# Reading a minibinder interface on ribosomal protein mL53

The target, large ribosomal subunit protein mL53 from Chytridiomycetes (possibly one domain of it): MLKYLDKIVVNFAPLSPKSRSARAFMQQLITDGNRVSNPKCNVVINMSDAVPKPFVEAFYTNKATLKLDTETLTAAEIAKDVNRLSKRLQLEEDIAQSG

The starting design, an 85-residue minibinder: SNAERKKVQQMILDWFDKAEEGKADRKLLENIIKRGKSAVKKMNKKLRIKGEKYLRKLEKESKKPRIDNKEVARLLGKLLQVLMQ

Structure prediction before any mutation:
């Protein structure tokens, strides 16, 4: 997940039911072995009662960004969306290295 | 390895889940503090100093007859950010 990210931001209100999927997604970030593949990825956790809508924001190595309003997404959907661009970047790298 | 740090991070997220359900768990908080002290000792000096600061504040909150769940959540969030570095 993190290989092609410069930074990922998870922003949520820790005691809000609206933030359940963002919290579950953080469990995946903690247990994901991808930290070894990119130890330089900046993981930022922002928590306050003032967060009206939880979100995840991903900053990719190609400077692309993705922002997901996570209130209506499951943790699996959040991970799938973050990984979609990472998989494209992996493919582009594989093509460039084979040429 | 980082196994103890990951365990404490998971316990913090479990505390948030329980507190969100109205079932804030004082014993889990006490266990987070105990394991958190061990986990931060293995981190670099800058991160250890930050982690110990938040753990001292958490310990003070954990000893109150009525725990302020908003303040505990705020401090646990700060500790979580330290542990994820």
């Amino acid at each position: 997940m993190l290989k092609y990210l410069d930074k990922i931001v998870v922003n949520f209100a820790p005691l809000s039911p609206k933030s359940r999927s963002a919290r579950a997604f953080m469990q995946q970030l903690i247990t994901d072995g991808n930290r070894v593949s990119n130890p330089k990825c900046n993981v930022v956790i922002n928590m306050s009662d003032a967060v009206p809508k939880p979100f995840v924001e991903a900053f990719y190595t190609n400077k692309a960004t993705l922002k997901l309003d996570t209130e209506t997404l499951t943790a699996a959907e959040i991970a799938k969306d973050v990984n979609r661009l990472s998989k494209r970047l992996q493919l582009e790298e594989d093509i460039a290295q084979s040429g | 390895s980082n196994a103890e740090r990951k365990k404490v991070q998971q316990m913090i997220l479990d505390w948030f889940d329980k507190a969100e359900e109205g079932k804030a768990d004082r014993k889990l908080l006490e266990n987070i503090i105990k394991r958190g002290k061990s986990a931060v000792k293995k981190m670099n000096k800058k991160l250890r100093i930050k982690g110990e600061k938040y753990l001292r504040k958490l310990e003070k909150e954990s000893k109150k007859p009525r725990i302020d769940n908003k303040e505990v959540a705020r401090l646990l969030g700060k500790l979580l950010q330290v542990l994820m570095q």

The site on the target includes a helical stretch carrying R20, R23, M26, Q27 and I30, a loop running from P14 to P17, and strands bearing V43, I45 and M47. The binder meets it with helices 1 and 4. Every structure here is a prediction, and every verdict on binding is computed from those structures, not measured.

Each step makes one substitution in the working design, the best so far, and is judged against it.

## Step 1: L13K

L13K, in binder helix 1, is predicted to diminish binding sharply. The leucine lies against target M26, Q27 and I30, whereas the lysine variant has no reliable docked arrangement. Burying a charge on this largely nonpolar surface is probably too costly.

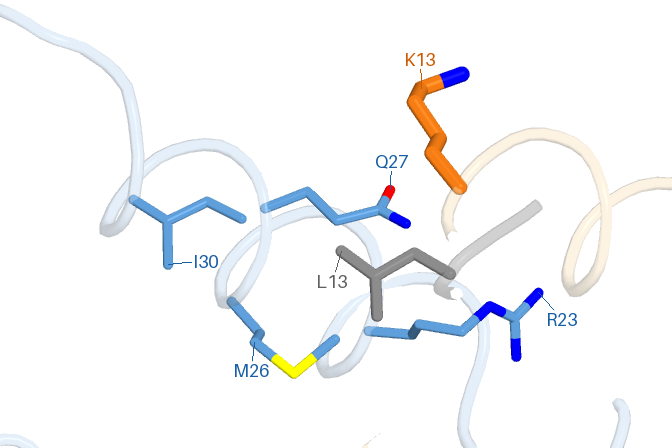
L13K beside target R23, M26, Q27 and I30, with the old side chain gray, the new one orange and target residues blue. Dashes in these pictures mark polar contacts in a single prediction; the text follows the consensus of the predictions, so the two can differ.

## Step 2: D17Y

Predicted binding diminishes with D17Y, also in helix 1. The aspartate forms a salt bridge with target R23, and tyrosine trades this for a hydrogen bond to target Q27. The neutral bond seems a poor replacement for the charge pair, though contacts also shift elsewhere. D17 stays.

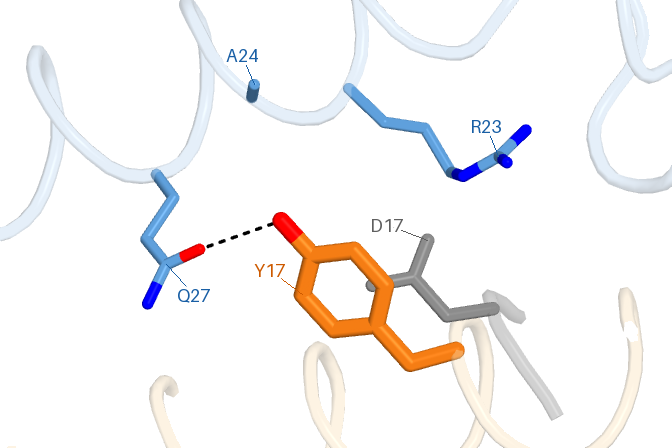
D17Y with target R23, A24 and Q27.

## Step 3: L13V

L13V is expected to diminish binding. Valine keeps the contact with target Q27 but loses M26 and I30. Being nonpolar is evidently not enough here: valine is shorter than leucine and less at home in a helix, and either could matter.

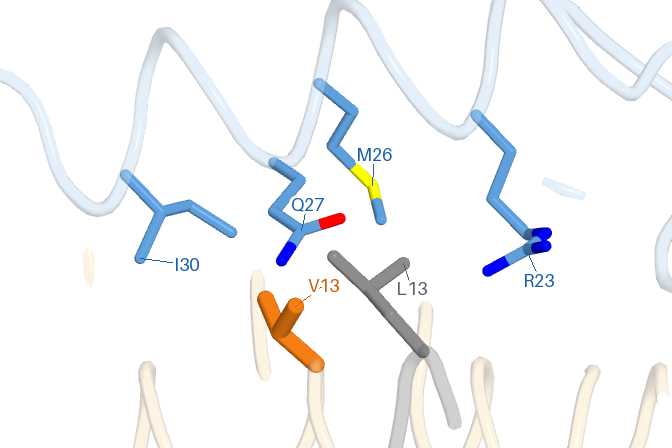
L13V with target R23, M26, Q27 and I30.

## Step 4: K70I

In helix 4, K70I diminishes predicted binding. The lysine only grazes target L15 and D49, while isoleucine rests against both. However, binder L13 loses target M26 and binder F16 loses target P14. Closer packing here may come at the expense of helix 1, so the lysine remains.

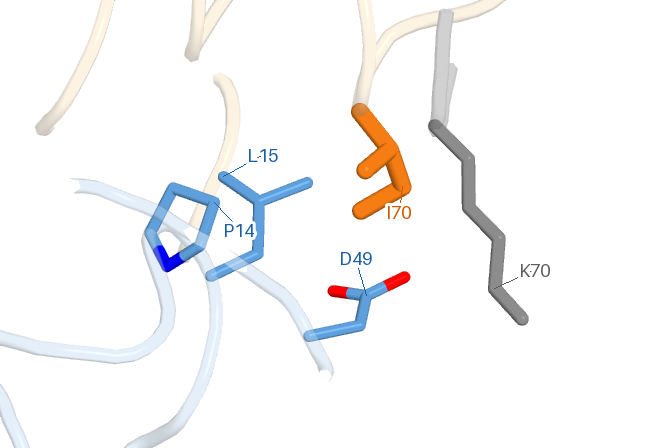
K70I with target P14, L15 and D49.

## Step 5: K6M

K6M, early in helix 1, leaves predicted binding about the same. Like lysine, methionine touches target I30, and it also reaches T31 and D32. The wider footprint brings no clear benefit, and the substitution is not kept.

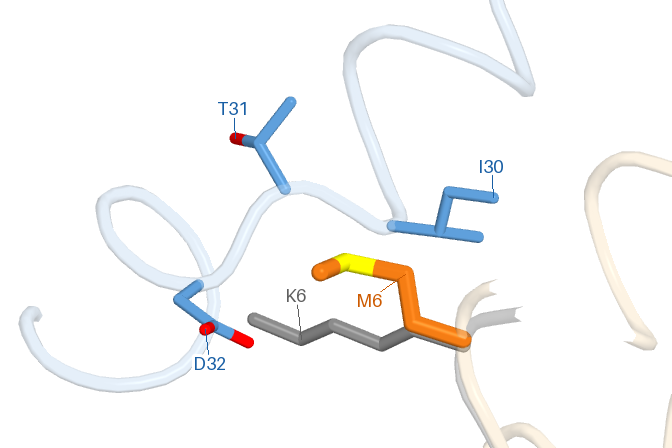
K6M with target I30, T31 and D32.

## Step 6: Q85E

At the binder's C-terminus, Q85E makes little difference to predicted binding. The glutamine has no consistent partner, and glutamate merely brushes target R35. Opposite charges probably need a steadier meeting than this to count. Q85 stays.

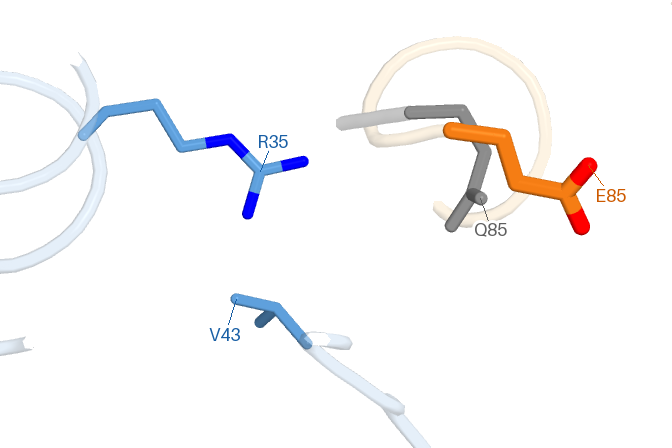
Q85E with target R35 and V43.

## Step 7: E21R

E21R, in helix 1, is predicted to boost binding. The glutamate makes no lasting contact, whereas arginine lies against target R20, and binder M84 picks up target V43. Arginines can stack despite their like charges, which may help here, but the contacts do not fully explain the gain. R21 enters the working design.

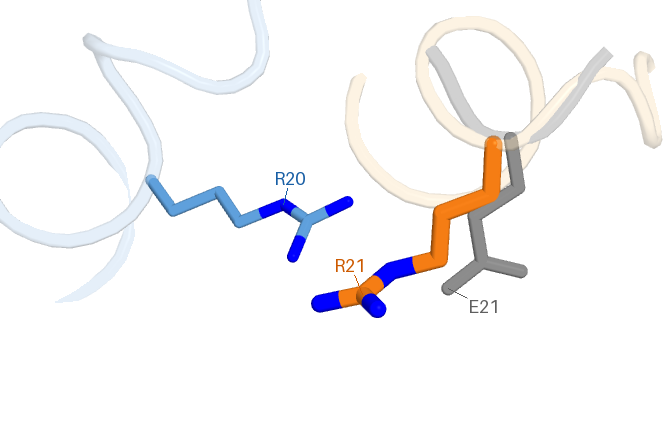
E21R with target R20.

## Step 8: L13M

With L13M, computed binding diminishes. Methionine holds target M26 and Q27 but exchanges I30 for R23, and binder D14 loses its hydrogen bond to target Q27. Taken with the lysine and valine variants, this suggests that leucine's particular shape suits the spot.

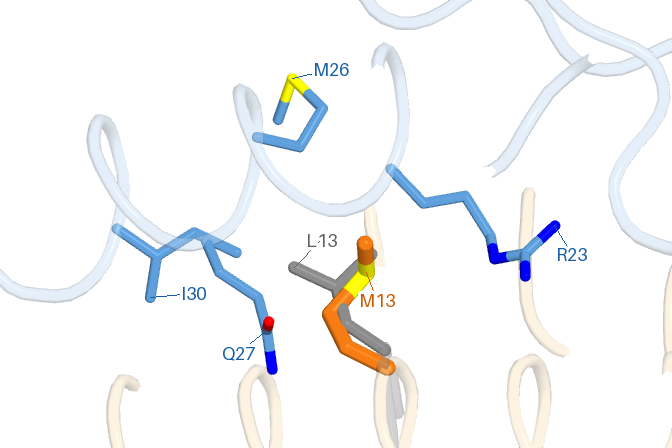
L13M with target R23, M26, Q27 and I30.

## Step 9: L80F

The models predict a boost in binding from L80F, in helix 4. In the working design, the leucine only skims target I45 and M47. Phenylalanine settles against both and reaches target M26, so its larger ring plausibly fills a nonpolar gap between the target's helix and strands. F80 is carried forward.

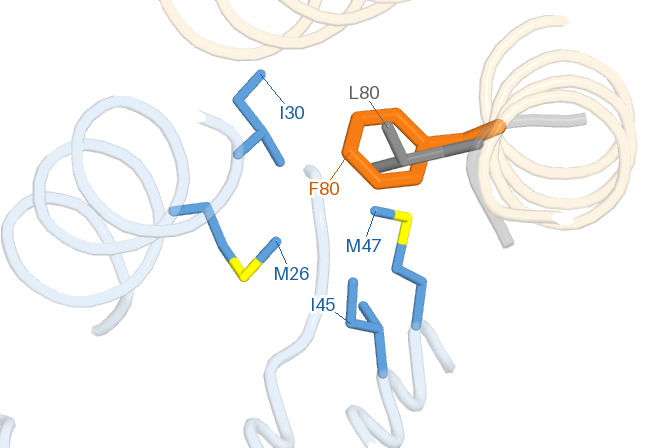
L80F with target M26, I30, I45 and M47.

## Step 10: M84Q

Predicted binding holds roughly steady with M84Q, near the end of helix 4. Methionine touches target V43, and glutamine touches I45 instead. This position appears to tolerate a polar side chain of similar length, but the working design keeps M84.

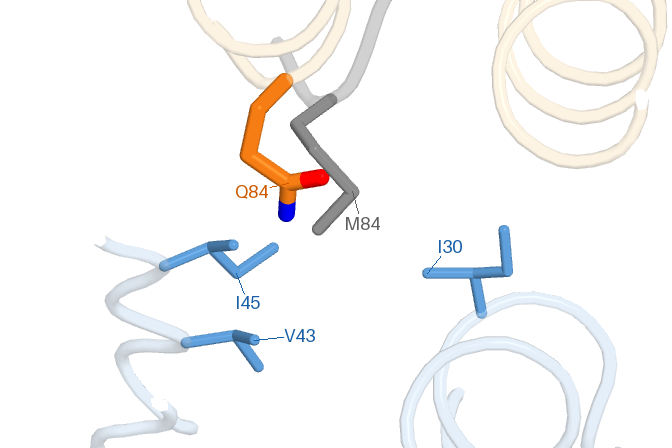
M84Q with target I30, V43 and I45.

## Step 11: F16R

F16R, in helix 1, is predicted to diminish binding severely. The phenylalanine sits among target P14, R23 and M47, and with arginine the models give no trustworthy complex. A likely cause is a positive charge forced into a mostly nonpolar space beside target R23.

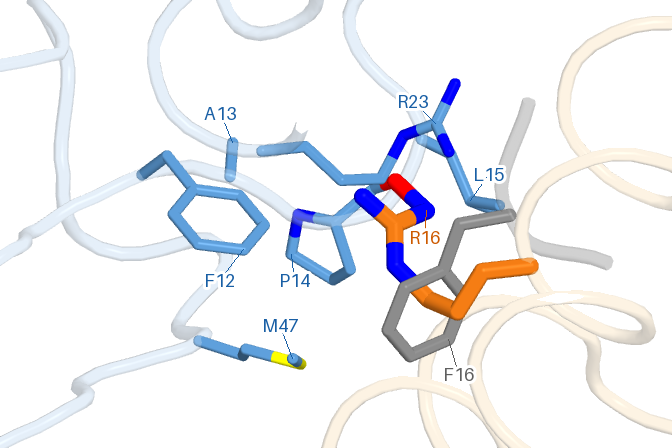
F16R with target F12, A13, P14, L15, R23 and M47.

## Step 12: E20A

E20A, a turn further along helix 1, greatly diminishes predicted binding. The glutamate forms salt bridges with target R20 and R23 and lies along the target loop from L15 to P17. Alanine retains only L15. Charge pairing and packing vanish together, so this step cannot separate their contributions.

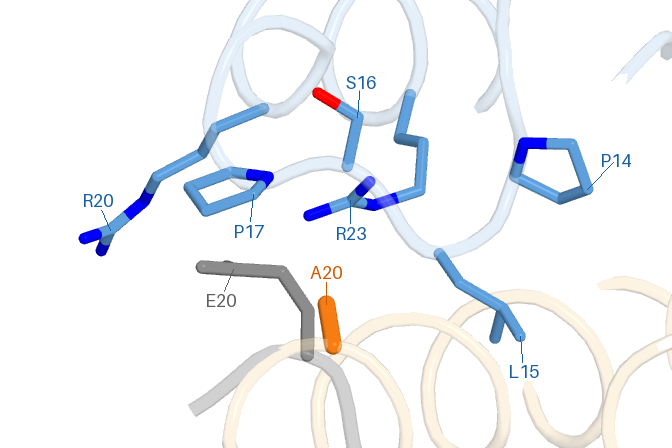
E20A with target P14, L15, S16, P17, R20 and R23.

## Step 13: K6R

K6R is expected to boost binding. Both side chains touch target I30, and arginine actually gives up a salt bridge that lysine makes with target D32 in the working design. The gain may be indirect, since binder F80 and M84 now reach target I30, and M84 also meets target R35. The working design adopts R6.

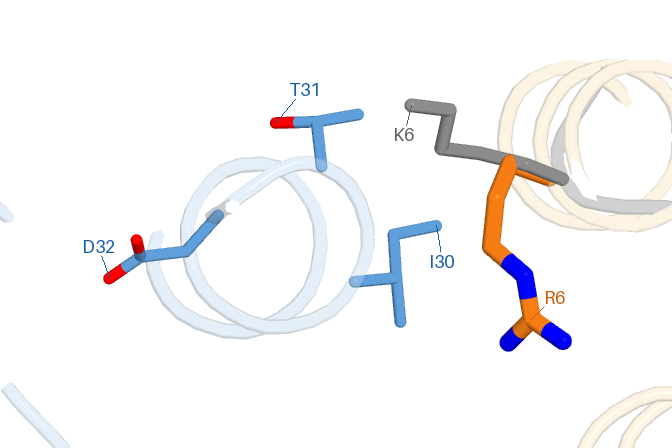
K6R with target I30, T31 and D32.

## Step 14: F16M

F16M has essentially no effect on predicted binding. Methionine preserves the packing against target P14 and M47 while letting go of R23. An aromatic ring therefore seems optional, provided the side chain is sizeable and nonpolar. With nothing gained, F16 remains.

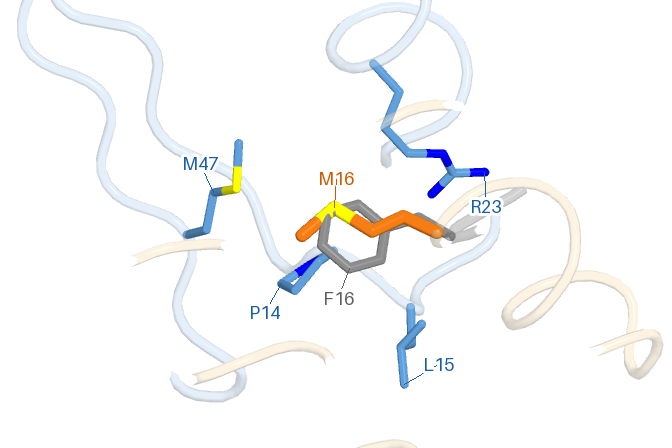
F16M with target P14, L15, R23 and M47.

## Step 15: N69Q

Computed binding is about level after N69Q, in helix 4. Asparagine and glutamine both make only glancing contact with target L15, so the extra methylene appears to find nothing useful. N69 is retained.

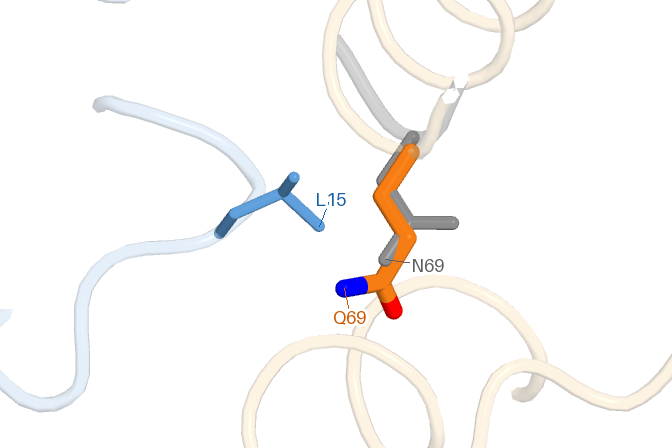
N69Q with target L15.

## Step 16: F80Y

F80Y is predicted to diminish binding. Tyrosine still meets target M26, I45 and M47 but loses I30, and binder M84 slips away from target R35. The added hydroxyl probably fits poorly among these nonpolar side chains, where it would shed water without an obvious hydrogen-bond partner.

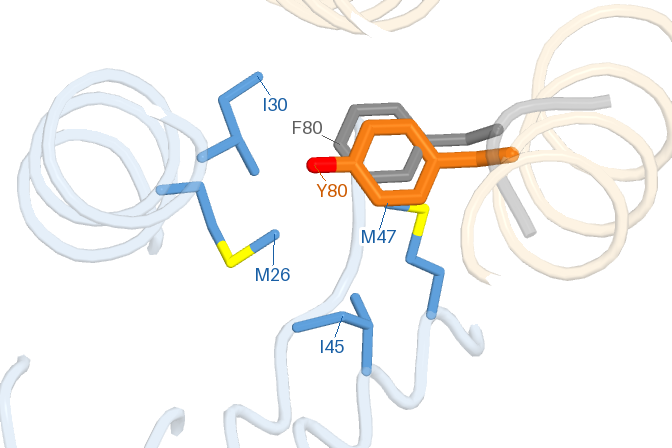
F80Y with target M26, I30, I45 and M47.

## Step 17: E20D

E20D leaves expected binding much as it was. The shorter acid keeps the salt bridges to target R20 and R23, along with most of the loop packing. Set beside the alanine result, this points to the carboxylate as more important than exact length. E20 stays.

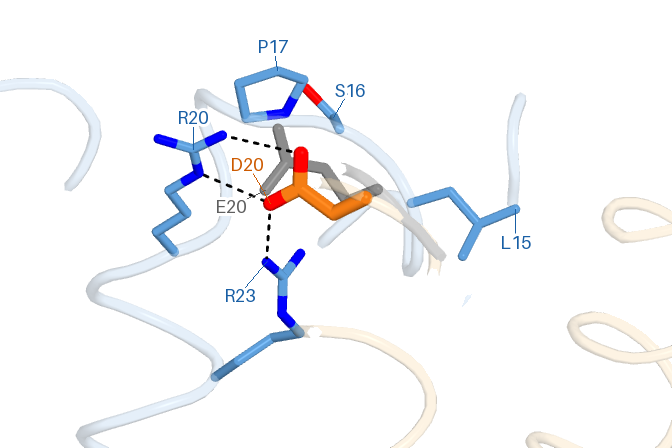
E20D with target L15, S16, P17, R20 and R23.

## Step 18: F16A

Binding is predicted to diminish with F16A. Alanine scarcely reaches target P14, L15 and R23, and it loses the ring's contact with target M47. It presumably leaves empty a space that phenylalanine or methionine fills, although that costs less than arginine does.

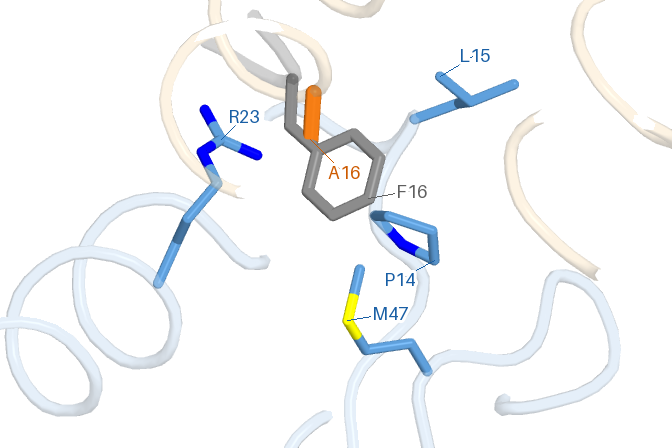
F16A with target P14, L15, R23 and M47.

## Step 19: A73V

A73V, in helix 4, diminishes predicted binding. Alanine touches target L15, and valine touches P14 as well, so lost contacts do not account for the result. The branched side chain may crowd the target loop or strain its own helix. A73 is kept.

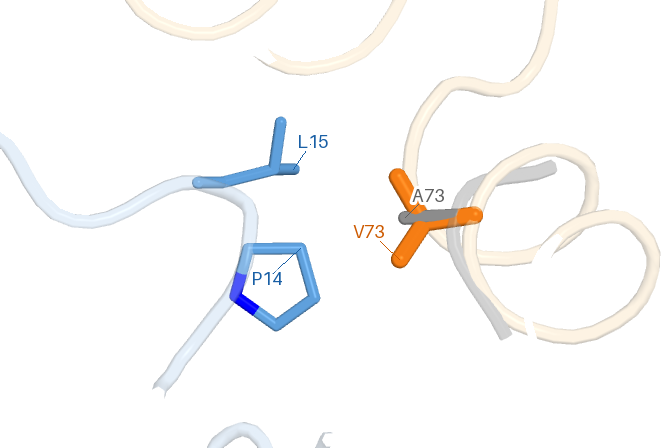
A73V with target P14 and L15.

## The final design

The best design overall carries E21R, L80F and K6R, and is predicted to bind far better than the starting design, with a confidently modelled interface.

Its sequence: SNAERRKVQQMILDWFDKAERGKADRKLLENIIKRGKSAVKKMNKKLRIKGEKYLRKLEKESKKPRIDNKEVARLLGKLFQVLMQ

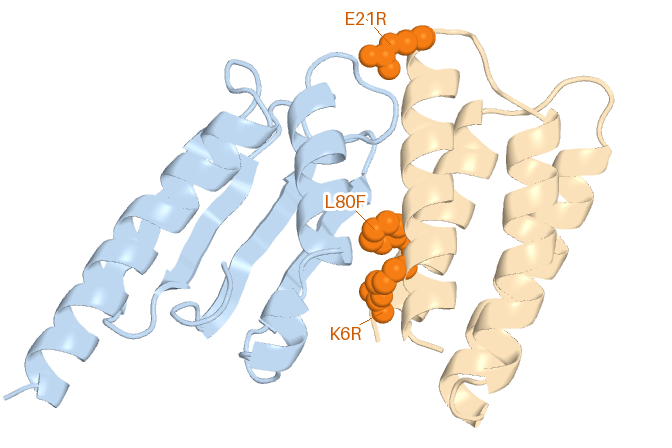
The final complex, with the target pale blue, the binder pale orange and side chains that differ from the start as orange spheres.

## What this target wants

The predictions favor a well-fitted nonpolar core. Binder position 13 does best with leucine, against target M26 and Q27. Position 16 needs nonpolar bulk, phenylalanine or methionine, against target P14 and M47. At position 80, phenylalanine spans target M26, I30, I45 and M47 and outperforms both leucine and tyrosine.

Beside that core, the models favor acids facing the target's arginines: aspartate at binder position 17 for R23, and glutamate or aspartate at 20 for R20 and R23. Arginine is preferred at binder positions 6 and 21, for less certain reasons, while 69, 84 and 85 are indifferent to the substitutions tried.

Above all, the predictions argue against a positive charge at binder position 13 or 16 and against removing the acid at 20. They also disfavor shrinking the core side chains, or placing isoleucine at 70 or valine at 73, where closer contact with the target loop comes with weaker predicted binding.